The binder covers a mostly helical surface of human profilin-1, an actin-binding protein. The patch takes in the long C-terminal helix, the end of the N-terminal helix beside it, and the loops adjoining both.

Target sequence: AGWNAYIDNLMADGTCQDAAIVGYKDSPSVWAAVPGKTFVNITPAEVGVLVGKDRSSFYVNGLTLGGQKCSVIRDSLLQDGEFSMDLRTKSTGGAPTFNVTVTKTDKTLVLLMGKEGVHGGLINKKCYEMASHLRRSQY

Starting antibody Fv: VH: QVQLVQSGAEVKKPGASVKVSCKASGYTFTYYSINWVRQAPGQGLEWMGEIDLDRPLEYYDEKFQGRVTMTRDTSISTAYMELSRLRSDDTAVYYCARPYGFFFSGLDYWGQGTTVTVSS VL: DIQMTQSPSFLSASVGDRVTITCRASQSVYKLLAWYQQKPEKAPKRLIYKASSLQSGVPSRFSGSGSGTEFTLTISSLQPEDFATYYCQQTYSEPQTFGQGTKLEIK

Binder residues carry H: or L: for the heavy or light chain, and target residues have no prefix. Numbering is sequential along each chain, without an antibody scheme. Every structure and outcome here reflects a computed view of the interface, and none is a laboratory measurement. Each mutant is built on and compared with the baseline, the best design so far.

## Mutant 1: H:D54E/L:K31L

H:Asp54, in CDR-H2, rests against Tyr128 and hydrogen-bonds to it, while L:Lys31, in CDR-L1, touches Asp13. Placed in the starting design, these swaps shift predicted binding very favorably, and the mutant becomes the baseline.

H:Glu54 still touches Tyr128, but now hydrogen-bonds to Ser132 and forms a salt bridge with Arg136. L:Leu31 adds a backbone-to-backbone hydrogen bond with Asp13. Glutamate's extra methylene plausibly extends its reach along the helix, though this pair cannot separate the two effects.

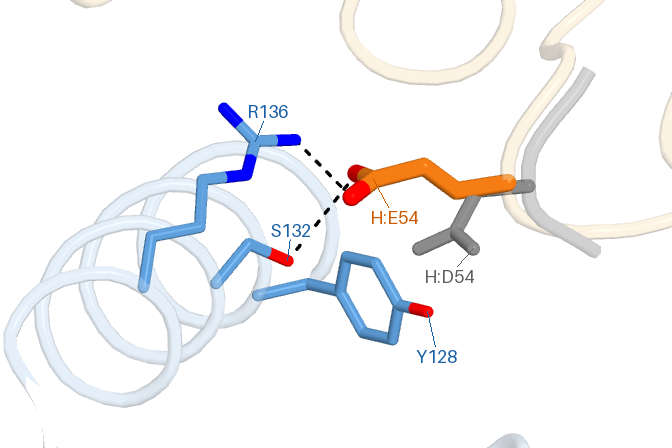
H:D54E, with the old side chain gray, the new one orange, and target residues Tyr128, Ser132 and Arg136 blue. Each close-up shows one of several predicted models, with close polar atoms joined by dashes; the discussion ignores those that don't recur across predictions.

## Mutant 2: H:Y31E/H:R55F/H:F103G/H:F104Y

H:Tyr31 lies against Arg136, and H:Arg55 engages Glu82, Asn124 and Tyr128. In CDR-H3, H:Phe103 spans both helices, while H:Phe104 covers Leu122, Lys125 and Lys126. This variant should bind far less tightly than the baseline.

No reliable bound arrangement emerges. Losing a salt bridge and a well-packed ring together could explain that, but no single swap can be blamed.

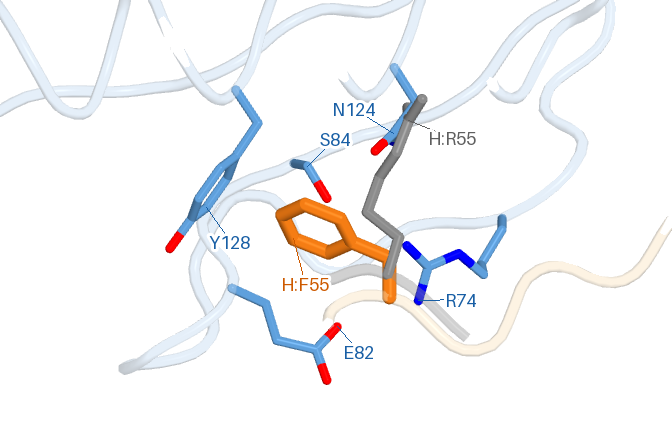
H:R55F near Arg74, Glu82, Ser84, Asn124 and Tyr128, with the old binder overlaid on the new pose.

## Mutant 3: H:R55Y

H:Arg55 forms a salt bridge with Glu82, hydrogen-bonds to Asn124 and leans on Tyr128. With tyrosine there, affinity probably sinks far below the baseline's.

The binder's placement becomes uncertain. Tyrosine can pack and hydrogen-bond but has no positive charge, so the site likely depends on arginine's charge and reach.

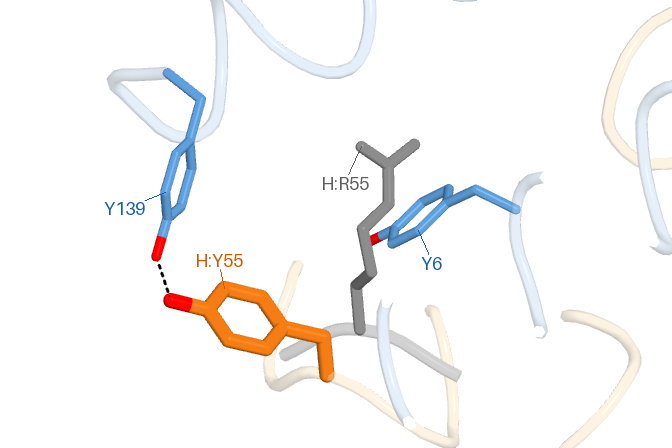
H:R55Y with the target's Tyr6 and Tyr139, the old binder overlaid on the new pose.

## Mutant 4: H:E54D/H:L107F/L:Y30F/L:L31K

H:Glu54 reaches Tyr128, Ser132 and Arg136, whereas H:Leu107 has no stable contact. L:Tyr30 covers Gly14, Thr15 and Val118, and L:Leu31 meets Asp13. Together, the swaps shift predicted binding very unfavorably.

The modelled complex is too uncertain to interpret. Undoing both swaps of mutant 1 probably contributes, and either new phenylalanine may add to the cost.

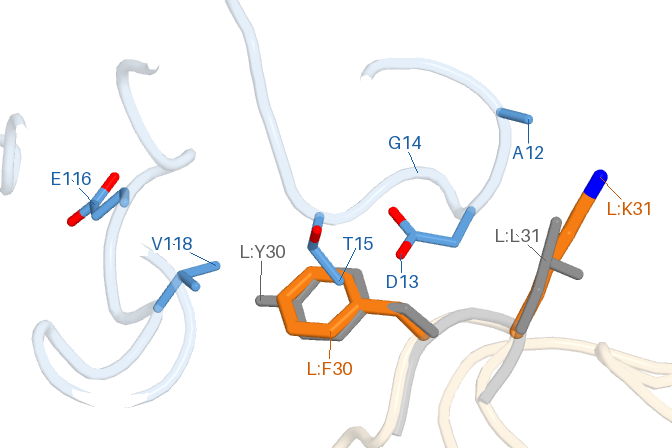
L:Y30F/L:L31K with Ala12, Asp13, Gly14, Thr15, Glu116 and Val118.

## Mutant 5: H:R55Y/H:F102S/L:Y30N/L:L31K

H:Arg55 pairs with Glu82, H:Phe102 touches His133, and L:Tyr30 and L:Leu31 line the loop from Asp13 to Thr15. This variant is expected to bind much less tightly than the baseline.

It finds no dependable pose. H:R55Y already causes a large predicted loss alone, so we learn little about its companions.

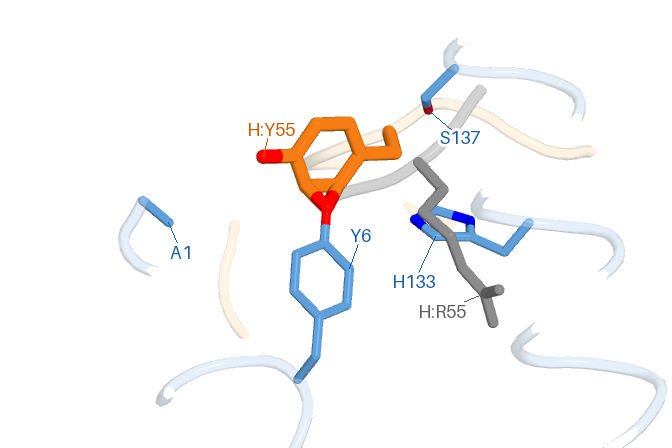
H:R55Y with the target's Ala1, Tyr6, His133 and Ser137, the old binder overlaid on the new pose.

## Mutant 6: H:F104S/L:Y92N

Both original rings touch Leu122. H:Phe104 also meets Lys125 and Lys126, and L:Tyr92, in CDR-L3, meets Thr15. The variant's predicted affinity falls far below the baseline's.

The small polar replacements only graze the target, and H:Arg55 loses its salt bridge with Glu82. New contacts from H:Phe102 and L:Tyr30 do not compensate. Uncovering Leu122 is a plausible cause, although neither swap is isolated.

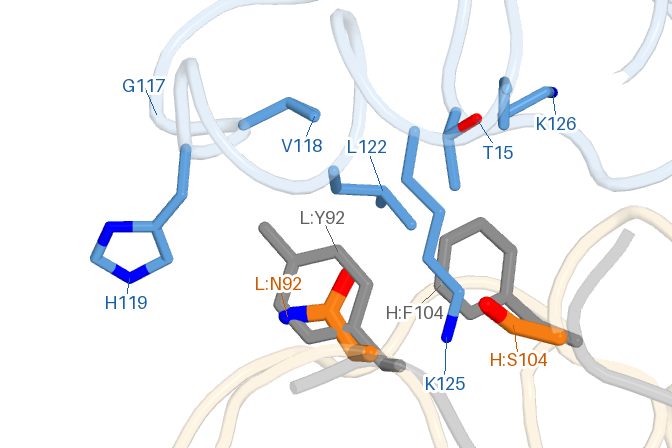
H:F104S/L:Y92N with Thr15, Gly117, Val118, His119, Leu122, Lys125 and Lys126.

## Mutant 7: H:Y31W/H:Y32H/H:F103G/H:F104P

H:Tyr31 contacts Arg136, and H:Tyr32 has no regular partner. H:Phe103 sits among Asn9, Leu10, Lys126, Glu129 and Met130, with H:Phe104 alongside on the long helix. In the baseline, these swaps move predicted binding sharply downward.

The new contacts cannot be trusted. Glycine removes a ring and loosens the backbone while proline constrains it, so CDR-H3 may lose both packing and shape.

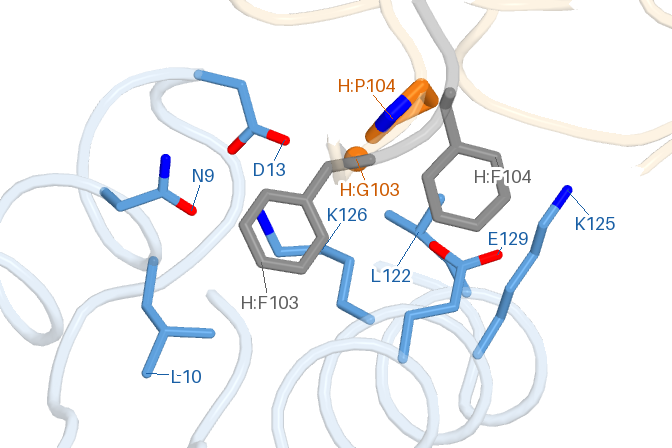
H:F103G/H:F104P with Asn9, Leu10, Asp13, Leu122, Lys125, Lys126 and Glu129.

## Mutant 8: H:F103H

H:Phe103 bridges the helices, from Asn9 and Leu10 across to Glu129 and Met130. The histidine variant should bind about as well as the baseline, which keeps phenylalanine.

H:His103 touches only Asn9 but hydrogen-bonds to it. Elsewhere, H:Phe102 gains contact with Asn9, while the hydrogen bond and salt bridge to Arg136 disappear. A polar ring can apparently trade some packing for hydrogen bonding here.

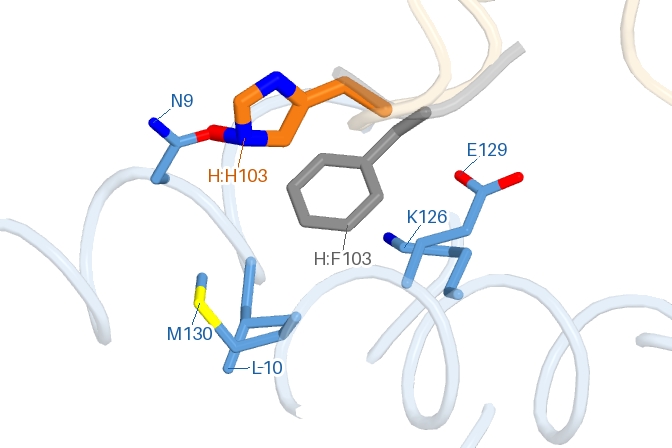
H:F103H with Asn9, Leu10, Lys126, Glu129 and Met130.

## Mutant 9: H:Y31E/L:Y30S

These tyrosines sit at opposite ends of the site, H:Tyr31 on Arg136 and L:Tyr30 on Gly14, Thr15 and Val118. Affinity probably drops far below the baseline's.

The binder has no convincing placement. Glutamate might look like a natural partner for Arg136, but any attraction seems unable to offset the loss of both rings.

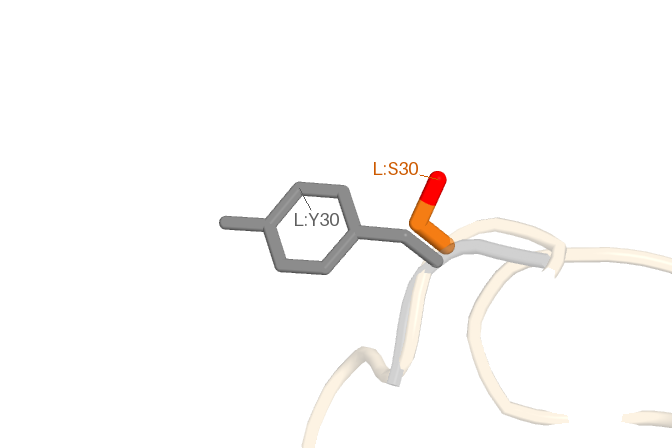
L:Y30S, with the old binder overlaid on the new pose and no target residue within drawing range.

## Mutant 10: L:Y30I

L:Tyr30 lies across two target loops, at Gly14 and Thr15 on one and Val118 on the other. Isoleucine in its place shifts predicted binding very unfavorably.

This swap alone leaves the pose unresolved. Hydrophobicity appears insufficient: a flat ring can lie against the exposed backbone around a glycine, which a shorter, branched side chain may fail to cover.

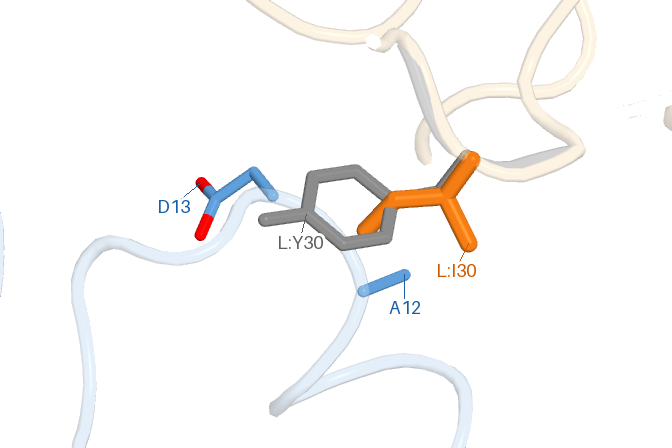
L:Y30I near Ala12 and Asp13, with the old binder overlaid on the new pose.

## Mutant 11: H:F104D

H:Phe104 rests on Leu122, Lys125 and Lys126. The aspartate variant should bind slightly more tightly than the baseline, and it is carried forward.

H:Asp104 makes no lasting contact. L:Leu32 picks up Thr15, and H:Phe103 loses a backbone hydrogen bond to Glu129. A negative charge may suit the nearby lysines, but the contacts do not explain the small gain. Evidently a ring can touch the target and still be dispensable.

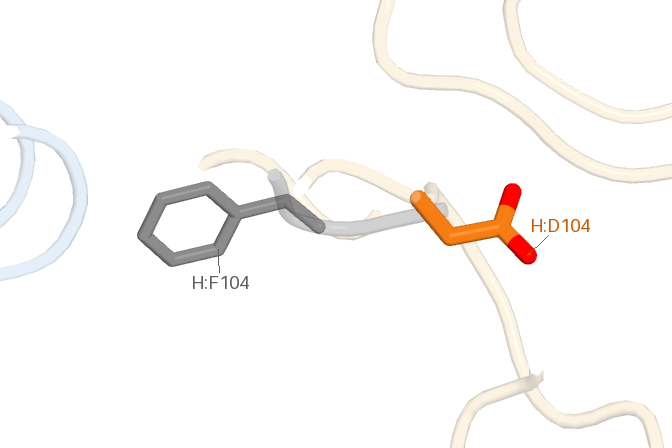
H:F104D, with the old binder overlaid on the new pose and no target residue within drawing range.

## Mutant 12: H:Y31W

H:Tyr31, in CDR-H1, lies against Arg136. With tryptophan, affinity probably rises above the baseline's, and this mutant takes over.

H:Trp31 keeps that contact and adds a backbone hydrogen bond to Arg136. Tyrosine makes the same bond in an earlier baseline, so the likelier advantage is the broader aromatic face offered to the arginine.

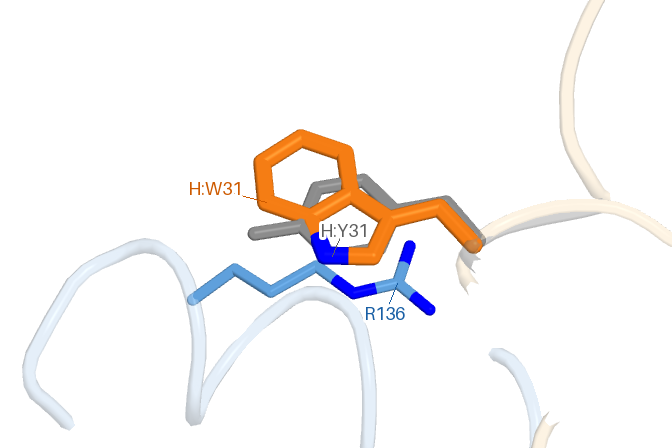
H:Y31W beside Arg136.

## Mutant 13: L:L31K

L:Leu31 touches Asp13, and their backbones share a hydrogen bond. Restoring lysine leaves predicted binding about where it is, so leucine stays.

L:Lys31 keeps both interactions and forms no salt bridge with Asp13. The tie suggests that H:D54E supplies most of the gain in mutant 1, although the surrounding sequence now differs.

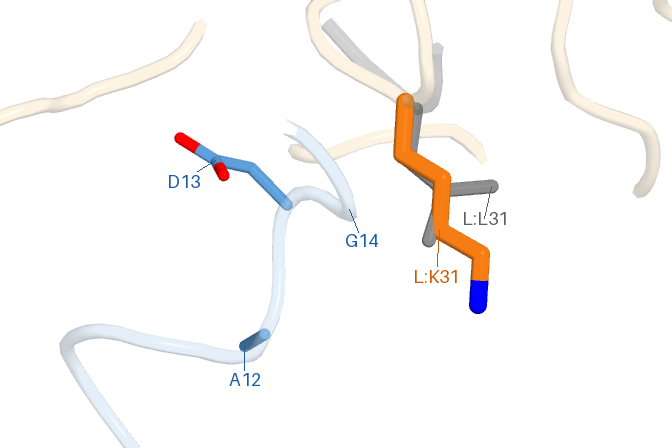
L:L31K with Ala12, Asp13 and Gly14.

## Mutant 14: H:P56L/H:E58T/H:F102L/L:E94Y

H:Pro56 and H:Glu58 have no consistent target partners, H:Phe102 touches His133, and L:Glu94 only brushes Lys125. This variant should bind more tightly than the baseline, and all four swaps are kept.

H:Leu102 contacts Glu129 as well as His133, and L:Tyr94 hydrogen-bonds to Lys125. H:Leu56 and H:Thr58 still lack partners, and H:Trp31 loses its backbone hydrogen bond. The new contacts are plausible sources of the gain, but the credit belongs to the set.

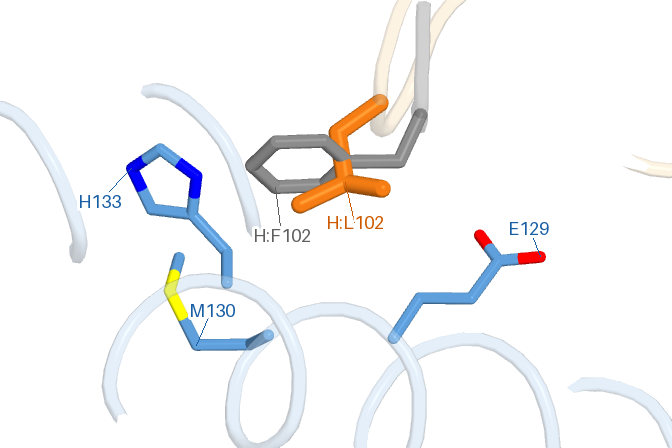
H:F102L with Glu129, Met130 and His133.

## Mutant 15: L:L31A

L:Leu31 meets Asp13 through packing and a backbone hydrogen bond. With alanine, affinity probably sinks below the baseline's.

Both interactions survive, although L:Tyr92 loses contact with His119 and the heavy chain regains backbone hydrogen bonds. These changes give no clear explanation. Since leucine and lysine perform alike, a longer aliphatic side chain may be what matters.

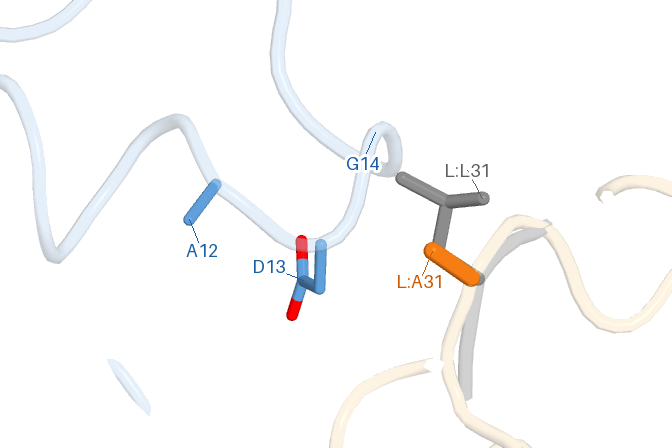
L:L31A with Ala12, Asp13 and Gly14.

## Mutant 16: H:D52E

H:Asp52, in CDR-H2, makes no persistent contact with the target. Lengthening it to glutamate shifts predicted binding unfavorably, so aspartate stays.

H:Glu52 comes close to Glu129, and repulsion between the carboxylates is the likely cost. H:Glu54 gains a hydrogen bond to Tyr128, while L:Tyr92 loses His119. The same extension that brings H:Glu54 to an opposite charge here reaches a like one.

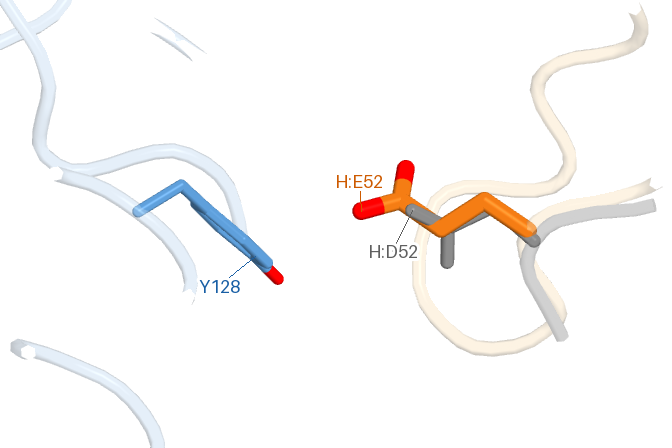
H:D52E beside Tyr128.

## Mutant 17: H:T58E/H:D104L/L:L31K/L:T91S

Of the residues replaced, only L:Leu31 has a stable partner, Asp13. The variant should bind about as well as the baseline, which is retained.

H:Leu104 settles against Leu122 and Lys125. That lysine trades its salt bridge with H:Glu50 for one with H:Asp52 and loses its hydrogen bond to L:Tyr94. Gains and losses may simply cancel.

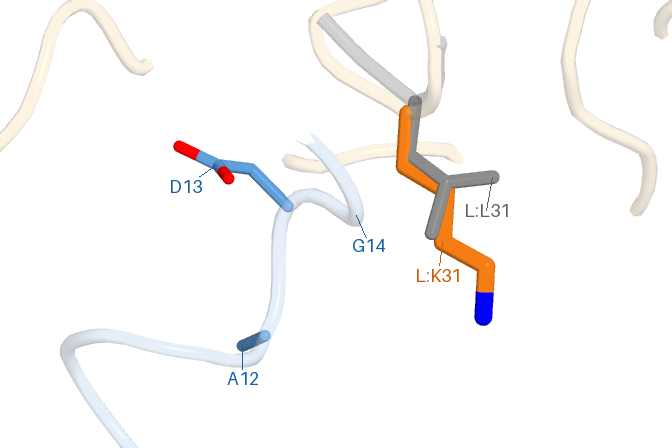
L:L31K with Ala12, Asp13 and Gly14.

## Mutant 18: H:Y100P/H:D104F/L:L31K/L:Q96R

H:Tyr100 and H:Asp104 lack regular contacts, L:Leu31 meets Asp13, and L:Gln96 grazes Lys125. Affinity probably stays level with the baseline's, and the swaps are not kept.

H:Pro100 remains unengaged, H:Phe104 and L:Arg96 only skim the target, and L:Lys31 holds Asp13. Lys125 again gains H:Asp52 and loses L:Tyr94. These swaps are likely tolerated because most fall outside the main contacts.

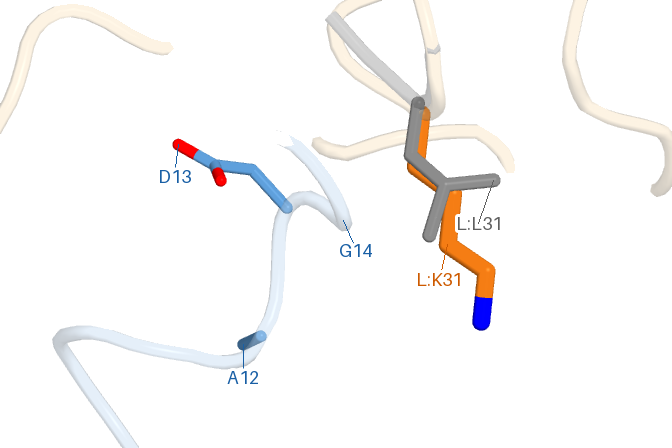
L:L31K beside Ala12, Asp13 and Gly14.

## The resulting design

The best design overall is mutant 14, predicted to bind far better than the start. It carries H:Y31W/H:D54E/H:P56L/H:E58T/H:F102L/H:F104D and L:K31L/L:E94Y, and its interface is modelled with confidence.

Final sequence: VH: QVQLVQSGAEVKKPGASVKVSCKASGYTFTWYSINWVRQAPGQGLEWMGEIDLERLLTYYDEKFQGRVTMTRDTSISTAYMELSRLRSDDTAVYYCARPYGLFDSGLDYWGQGTTVTVSS VL: DIQMTQSPSFLSASVGDRVTITCRASQSVYLLLAWYQQKPEKAPKRLIYKASSLQSGVPSRFSGSGSGTEFTLTISSLQPEDFATYYCQQTYSYPQTFGQGTKLEIK

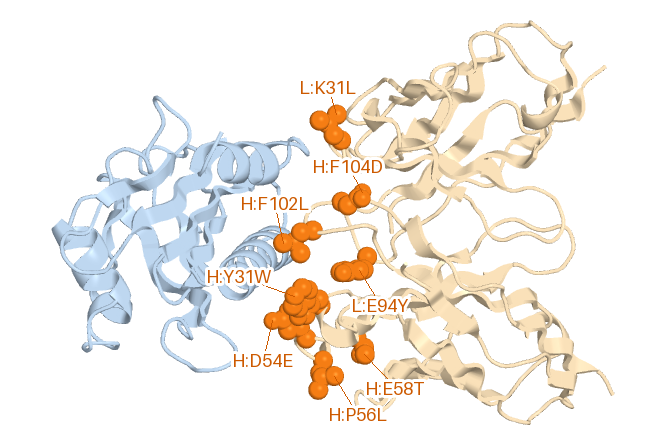
The final complex, with profilin-1 pale blue, the binder pale orange, and side chains that differ from the start as orange spheres.

## What profilin-1 wants from a binder

Along the C-terminal helix, the predictions favor complementary charges with enough reach: H:Arg55 against Asn124, Tyr128 and the neighboring Glu82, and H:Glu54 toward Ser132 and Arg136. They also favor a broad ring, H:Trp31, against Arg136. Between the helices, either phenylalanine or histidine serves at H:103. H:Leu102 and L:Tyr94 are supported only as part of a group, with the tyrosine joining H:Glu50 around Lys125.

Over the target's loops, the predictions favor tyrosine at L:30 and a longer side chain, leucine or lysine, at L:31. L:Tyr92 is probably worth keeping against Thr15, His119 and Leu122, though it is never changed alone. H:104 is more permissive, with a slight preference for aspartate over phenylalanine.

The predictions argue against replacing H:Arg55 with an aromatic residue, removing the ring of L:Tyr30, trimming L:31 to alanine, or extending the acid at H:52 toward Glu129. Glycine at H:103 is also suspect, although it appears only alongside other swaps.